# Side-chain variation in a minibinder against a cyanobacterial phage tail assembly protein

A surface that mixes exposed leucines and phenylalanines with acidic side chains and open loop backbone poses a double chemical problem. A partner has to cover the nonpolar groups while compensating the polar ones for any water it displaces. The site considered here, on a phage tail assembly protein from Cyanophyceae, is such a surface, and its partner is a helical minibinder of 67 residues. All structures and binding effects described below are inferred by computation, not observed in experiments.

The target sequence, which may be one domain of the protein: MLQTEFHFQLPKGLYINGELHQQGKIKLLTAKDEFIMQDLSNHNPHIDFVFLVLAQAITKLGNLAQVTPQQLEQLFLPDFLYLQDLFSQLQPQNVTPSGEL

The starting binder: MKPELQRRLLELADMQEELDYDEFKRRALRILRESGEKPRESEVKGDSFRARSVRLAIRIYYHELNQ

The predicted pose of the binder on its target:
């Protein structure tokens, strides 16, 4: 069976409530996830879609079991580009072309 | 793209250690709106962090234009 969750470490880390979070897990998105993200996008037109995608894909960051799109907007640029590259490497292009920036 | 726009986008890309995504987006939009240009991501070559950051700025700009 293929691995569906993968460990990562952010180059700089994300501060949430004054704590630095660097290590996490990211999963492969499913068709159900795509439906959820599209529905969230329809109800949250002000949120850049890339953050809905990353929030859905990240299953752990530090001791947090979930991150919000709003928290991810505070990623330093190296961390954002790192996650975007990682996400693209893990997901087939056909699954995520509409979920990109 | 014209050299002045390229210079400004590269300067923005070099600030990576100081900016989060929201601040990067705000500055990228200002630079591109002020330039009066419509560059495409394909004009920016390479896989360096600088190149990827400039392409990200351009992508953000077009995403905002289409909303």
């Amino acid at each position: 069976m293929l691995q569906t969750e993968f460990h990562f470490q952010l180059p700089k880390g994300l501060y949430i409530n004054g704590e630095l979070h660097q290590q996490g897990k990211i999963k492969l998105l499913t068709a159900k996830d795509e439906f959820i993200m599209q529905d969230l996008s329809n109800h949250n037109p002000h949120i850049d879609f890339v953050f809905l995608v990353l929030a859905q894909a990240i299953t752990k960051l530090g001791n947090l079991a979930q991150v919000t799109p709003q928290q991810l907007e505070q990623l330093f640029l190296p961390d954002f580009l790192y996650l975007q590259d990682l996400f693209s490497q893990l997901q087939p292009q056909n699954v995520t072309p509409s979920g990109e920036l | 793209m014209k050299p002045e726009l390229q210079r400004r986008l590269l300067e923005l890309a070099d600030m990576q250690e100081e900016l989060d995504y929201d601040e990067f987006k705000r500055r990228a939009l200002r630079i591109l709106r002020e330039s009066g240009e419509k560059p495409r991501e394909s004009e920016v070559k390479g896989d360096s962090f600088r190149a990827r950051s400039v392409r990200l700025a351009i992508r953000i700009y077009y995403h905002e234009l289409n909303q």

Each step introduces one or more mutations into the template, the best design up to that point.

## D20→T

Binder D20 lies in the loop before helix 2, resting against target Q74. With threonine in its place, the predicted effect is strongly positive, and the variant becomes the template.

T20 keeps the Q74 contact, while binder R52 gains a hydrogen bond to the backbone of target L81. A plausible explanation is that threonine removes a negative charge near target E73 while remaining small and polar, as suits a residue at the start of a helix.

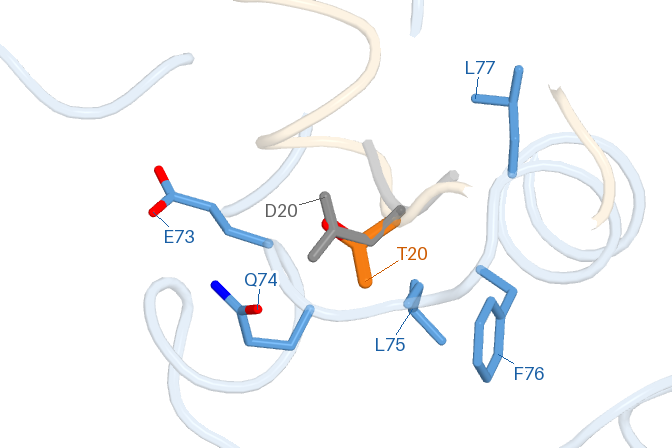
D20→T beside target E73 to L77, with the old side chain in gray, the new one in orange and target residues in blue. The close-ups each come from a single predicted structure, whose polar contacts are dashed; the text counts only contacts that most of the models share.

## F24→W/R52→Y

In binder helix 2, F24 lies against target L77. In helix 3, R52 forms a salt bridge with target D85 as well as its bond to the L81 backbone. The double mutant scores below the template and is set aside.

W24 still meets L77, but Y52 has no stable partner, and binder L56 loses contact with target L77. Either the missing charge pair or the bulk of the indole could be responsible.

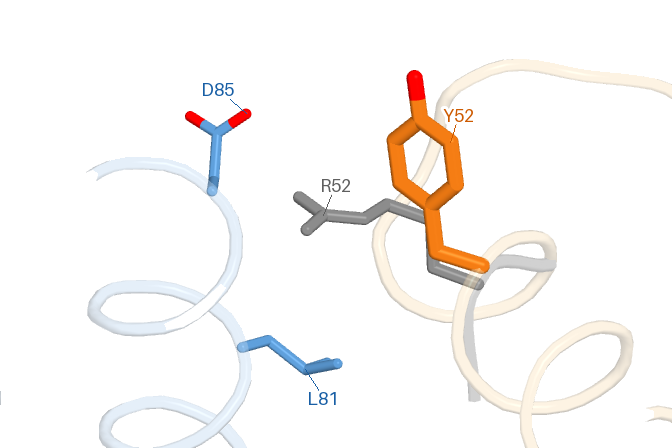
R52→Y with target L81 and D85.

## T20→M

This step returns to the binder loop, exchanging T20, which touches target Q74, for methionine. The mutation is expected to reduce affinity, so threonine stays.

M20 actually reaches more of the target, spanning Q74, L75 and F76. The cost of ordering a long, flexible chain, or the loss of a hydroxyl able to cap the helix, may outweigh the added contact.

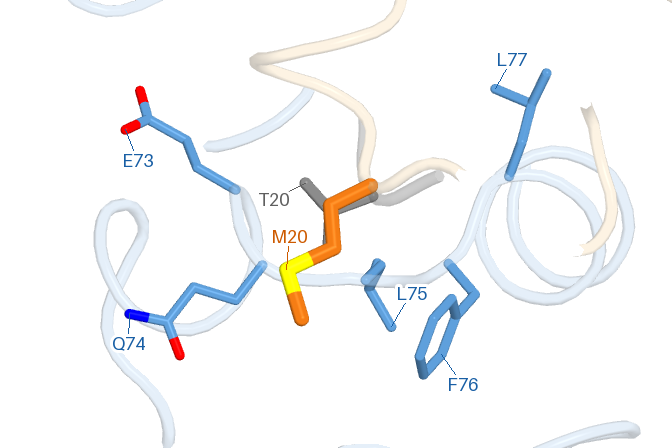
T20→M alongside target E73, Q74, L75, F76 and L77.

## F49→L/H63→W

Two residues of binder helix 3 change together: F49, which contacts target L81, and H63, which contacts target L101. The calculation finds little difference, and the template is retained.

L49 only grazes L81, whereas W63 maintains contact with L101. Both positions may be tolerant, although opposing effects could also cancel.

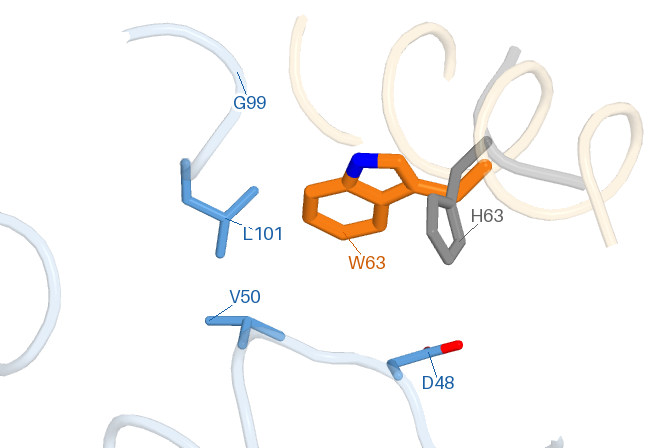
H63→W among target D48, V50, G99 and L101.

## Y21→N

Binder Y21, in helix 2, sets its ring against target F51 and F80, hydrogen-bonds to target D48 and pairs its backbone with that of target L75. The asparagine variant is predicted to bind far more weakly and is not kept.

No reliable bound arrangement emerges, so new contacts cannot be assigned. Asparagine can form hydrogen bonds but cannot replace a broad ring beside two phenylalanines, which suggests that the tyrosine anchors the interface.

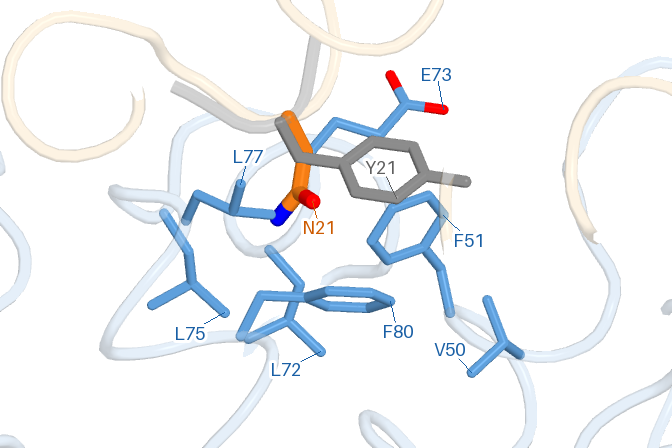
Y21→N with surrounding target residues, including F51, L75 and F80.

## L19→F

Phenylalanine here replaces binder L19, a loop residue whose main chain hydrogen-bonds to that of target L77. The change is disfavored by the calculation, and leucine remains.

The backbone bond survives, but binder L56 loses contact with target L77, and binder H63 with target L101. These distant losses suggest that the larger ring disturbs the binder's own packing and shifts helix 3.

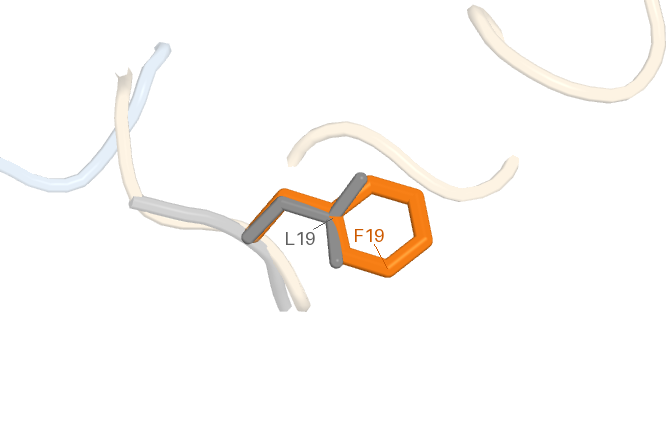
L19→F, with no target residue near enough to be drawn.

## F49→L/R52→F

Both of these helix 3 residues face target L81: binder F49 leans on it, while R52 bonds to its backbone and pairs with target D85. The predicted effect of replacing them is negative, leaving the template unchanged.

Neither L49 nor F52 holds a lasting contact, although binder T20 picks up target L75. Since F49→L also appears in a neutral pair, the loss of arginine is the likelier cause, but it is not tested alone.

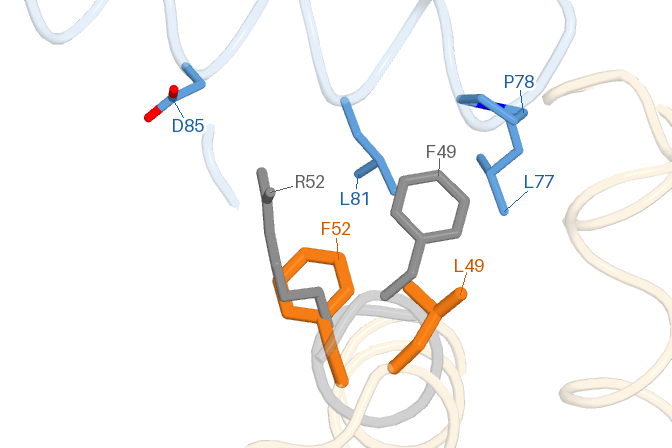
F49→L/R52→F opposite target L77, P78, L81 and D85.

## K25→Y

Binder K25, in helix 2, forms a salt bridge with target D48. A tyrosine here scores about level with the template and is not adopted.

Y25 makes no persistent contact, and binder H63 leaves target L101. However, binder R59 now pairs with D48, so one cation may simply be standing in for another.

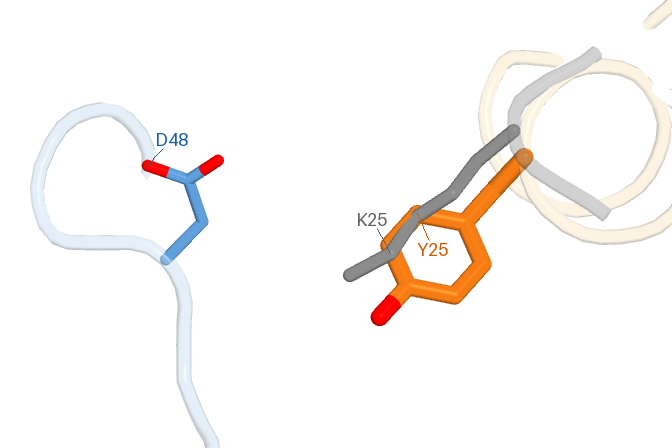
K25→Y near target D48.

## R59→M

In the template, R59 of binder helix 3 lies against target L101. Methionine, similarly flexible but uncharged, leaves predicted affinity essentially unchanged, and arginine is retained.

M59 has no steady partner. The contact of binder H63 with L101 also disappears, as does the bond from binder R52 to the target L81 backbone. These interactions seem to contribute little in this setting.

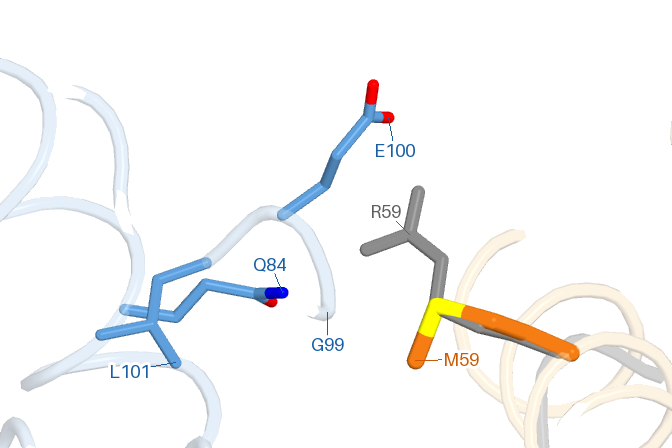
R59→M with target Q84, G99, E100 and L101.

## E41→R

Binder E41 sits in the loop between helices 2 and 3, without a consistent target contact. Reversing its charge is expected to enhance affinity greatly, and this design becomes the template.

R41 itself only brushes target E100. Elsewhere, binder L56 meets target L101, binder R59 takes over the salt bridge to target D48 from K25, and binder Q67 hydrogen-bonds to target H46. Binder R52 loses its bond to target L81, and binder H63 its contact with L101. A more positive binder may suit this acidic surface, but the local contact does not explain so large an effect.

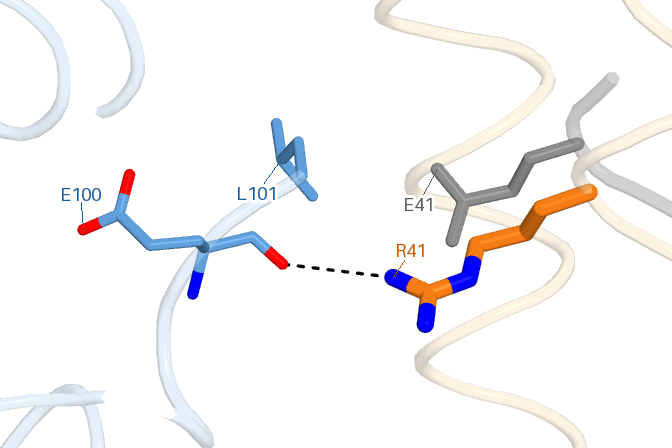
E41→R beside target E100 and L101.

## F49→P/S53→L

These positions lie a turn apart in binder helix 3, where F49 contacts target L81 and S53 lightly touches target L77 and L81. The pair scores above the template, and both mutations are carried forward.

L53 settles against both target leucines, while P49 makes only glancing contact with L81. Binder E17 gains a salt bridge to target K12 and binder R52 a hydrogen bond to target Q84, though binder L56 leaves L77. Leucine plausibly fills a nonpolar space that serine cannot, and proline may be acceptable early in the helix. Their separate contributions are unresolved.

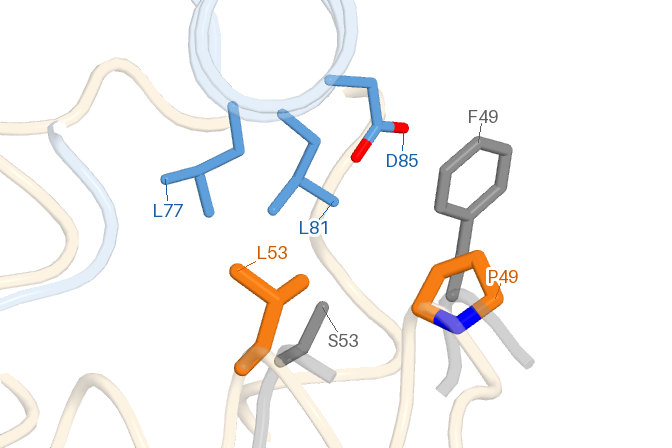
F49→P/S53→L facing target L77, L81 and D85.

## Q67→M

The binder's C-terminal residue, Q67, both touches and hydrogen-bonds to target H46. With methionine, the predicted effect is neutral, so the template stands.

M67 keeps the contact without the hydrogen bond, and the bond from binder R52 to target Q84 is also lost. Polar bonds at a chain end probably compete with water and yield little net benefit.

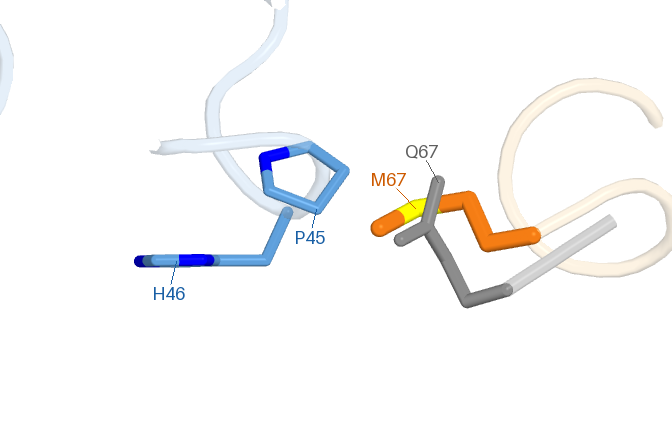
Q67→M next to target P45 and H46.

## Q16→I

Binder Q16, in helix 1, rests on target L77. Isoleucine is neither favored nor disfavored by the calculation, and glutamine stays.

I16 contacts target P78 instead, and binder R52 again loses its bond to target Q84. The branched side chain appears to trade one modest contact for another.

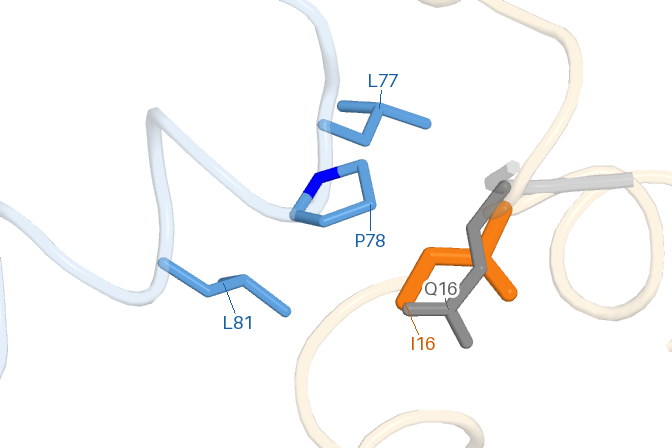
Q16→I with target L77, P78 and L81.

## Q16→M

The same binder glutamine, with its contact to target L77, is next replaced by methionine. This variant is predicted to bind about as tightly as the template and is not taken forward.

M16 reaches both L77 and P78 of the target. Taken with the isoleucine result, this suggests that extra nonpolar surface earns little at this position.

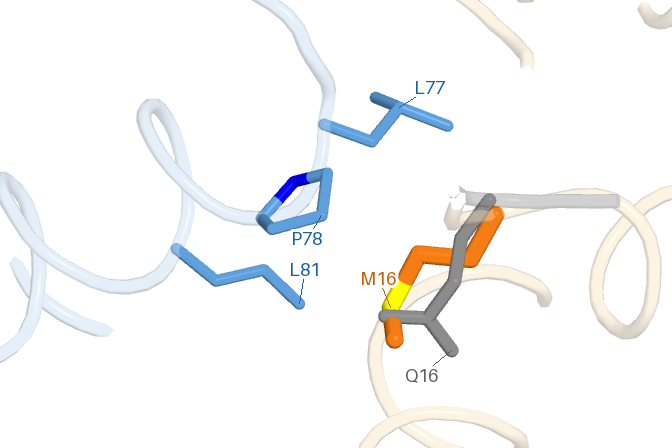
Q16→M beside target L77, P78 and L81.

## R41→E

In the current template, binder R41 lies against target L101 and hydrogen-bonds to its backbone. Restoring the original glutamate has no appreciable predicted effect, and R41 is kept.

E41 has no stable contact. Binder K25 resumes the salt bridge to target D48 in place of R59, and binder E64 brings a like charge near D48. The contacts do not explain why a large earlier gain can be reversed so cheaply. One possibility is that the interface depends less on this loop once P49 and L53 are present.

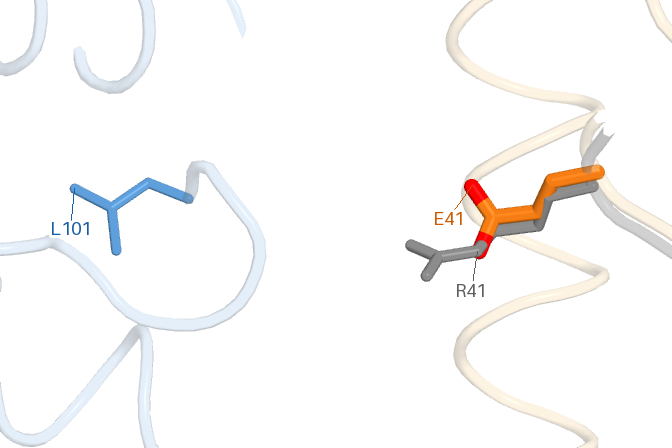
R41→E near target L101.

## K25→E/R52→P

Binder K25 now only skims target E73, whereas binder R52 contacts target L81, hydrogen-bonds to Q84 and pairs with D85. Together, the two mutations are expected to reduce affinity, and neither is retained.

Neither new residue engages the target steadily, and binder D22 loses its packing against target E73. Proline removes the arginine's interactions and may distort helix 3, while glutamate adds negative charge near acidic target residues. Either could account for the decline.

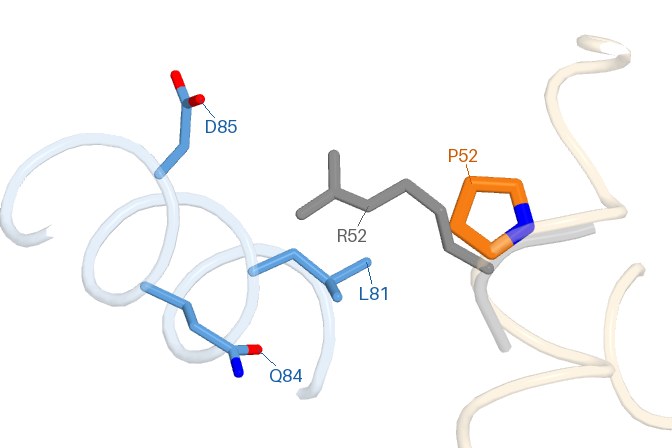
R52→P opposite target L81, Q84 and D85.

## D20→T/E41→R/F49→P/S53→L

The best design overall carries these four mutations. It scores far above the starting binder, and its interface is modelled with confidence.

Its sequence: MKPELQRRLLELADMQEELTYDEFKRRALRILRESGEKPRRSEVKGDSPRARLVRLAIRIYYHELNQ

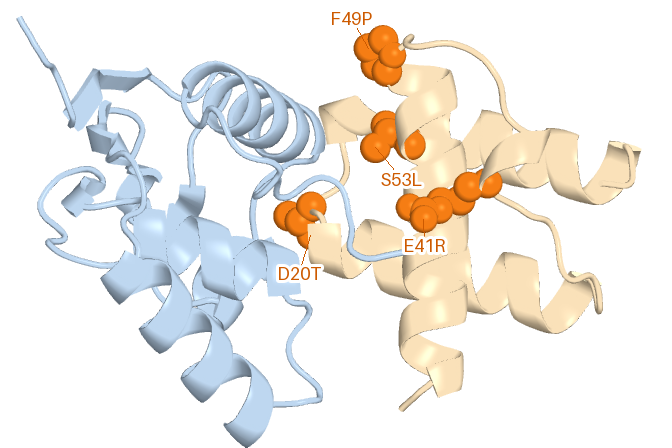
The final complex, with the target in pale blue, the binder in pale orange and side chains that differ from the start as orange spheres.

The predictions favor a binder whose residues 19 to 22 run along target E73 to L77, held by backbone hydrogen bonds. Within this segment they favor tyrosine at 21, against target F51 and F80, and a compact, uncharged threonine at 20 over aspartate or methionine. Asparagine at 21 and phenylalanine at 19 are to be avoided.

Next to this segment, the favored design covers target L77, F80 and L81 with the nonpolar binder residues F24, L53 and L56, although L53 is assessed only together with P49. Arginine at binder position 52 appears worth preserving, since it links this patch to target Q84 and D85. Every variant with an aromatic residue or proline there scores lower, though each carries a second mutation.

Around the edge, the calculations are more permissive. They are consistent with keeping a cation near target D48, from binder position 25 or 59, and they favor arginine at 41 in one background but not in another. Added hydrophobicity at binder positions 16 and 67 brings no predicted gain. Overall, the predictions favor a close fit on the target's nonpolar patch and exposed backbone over simply enlarging side chains to reach more of its surface.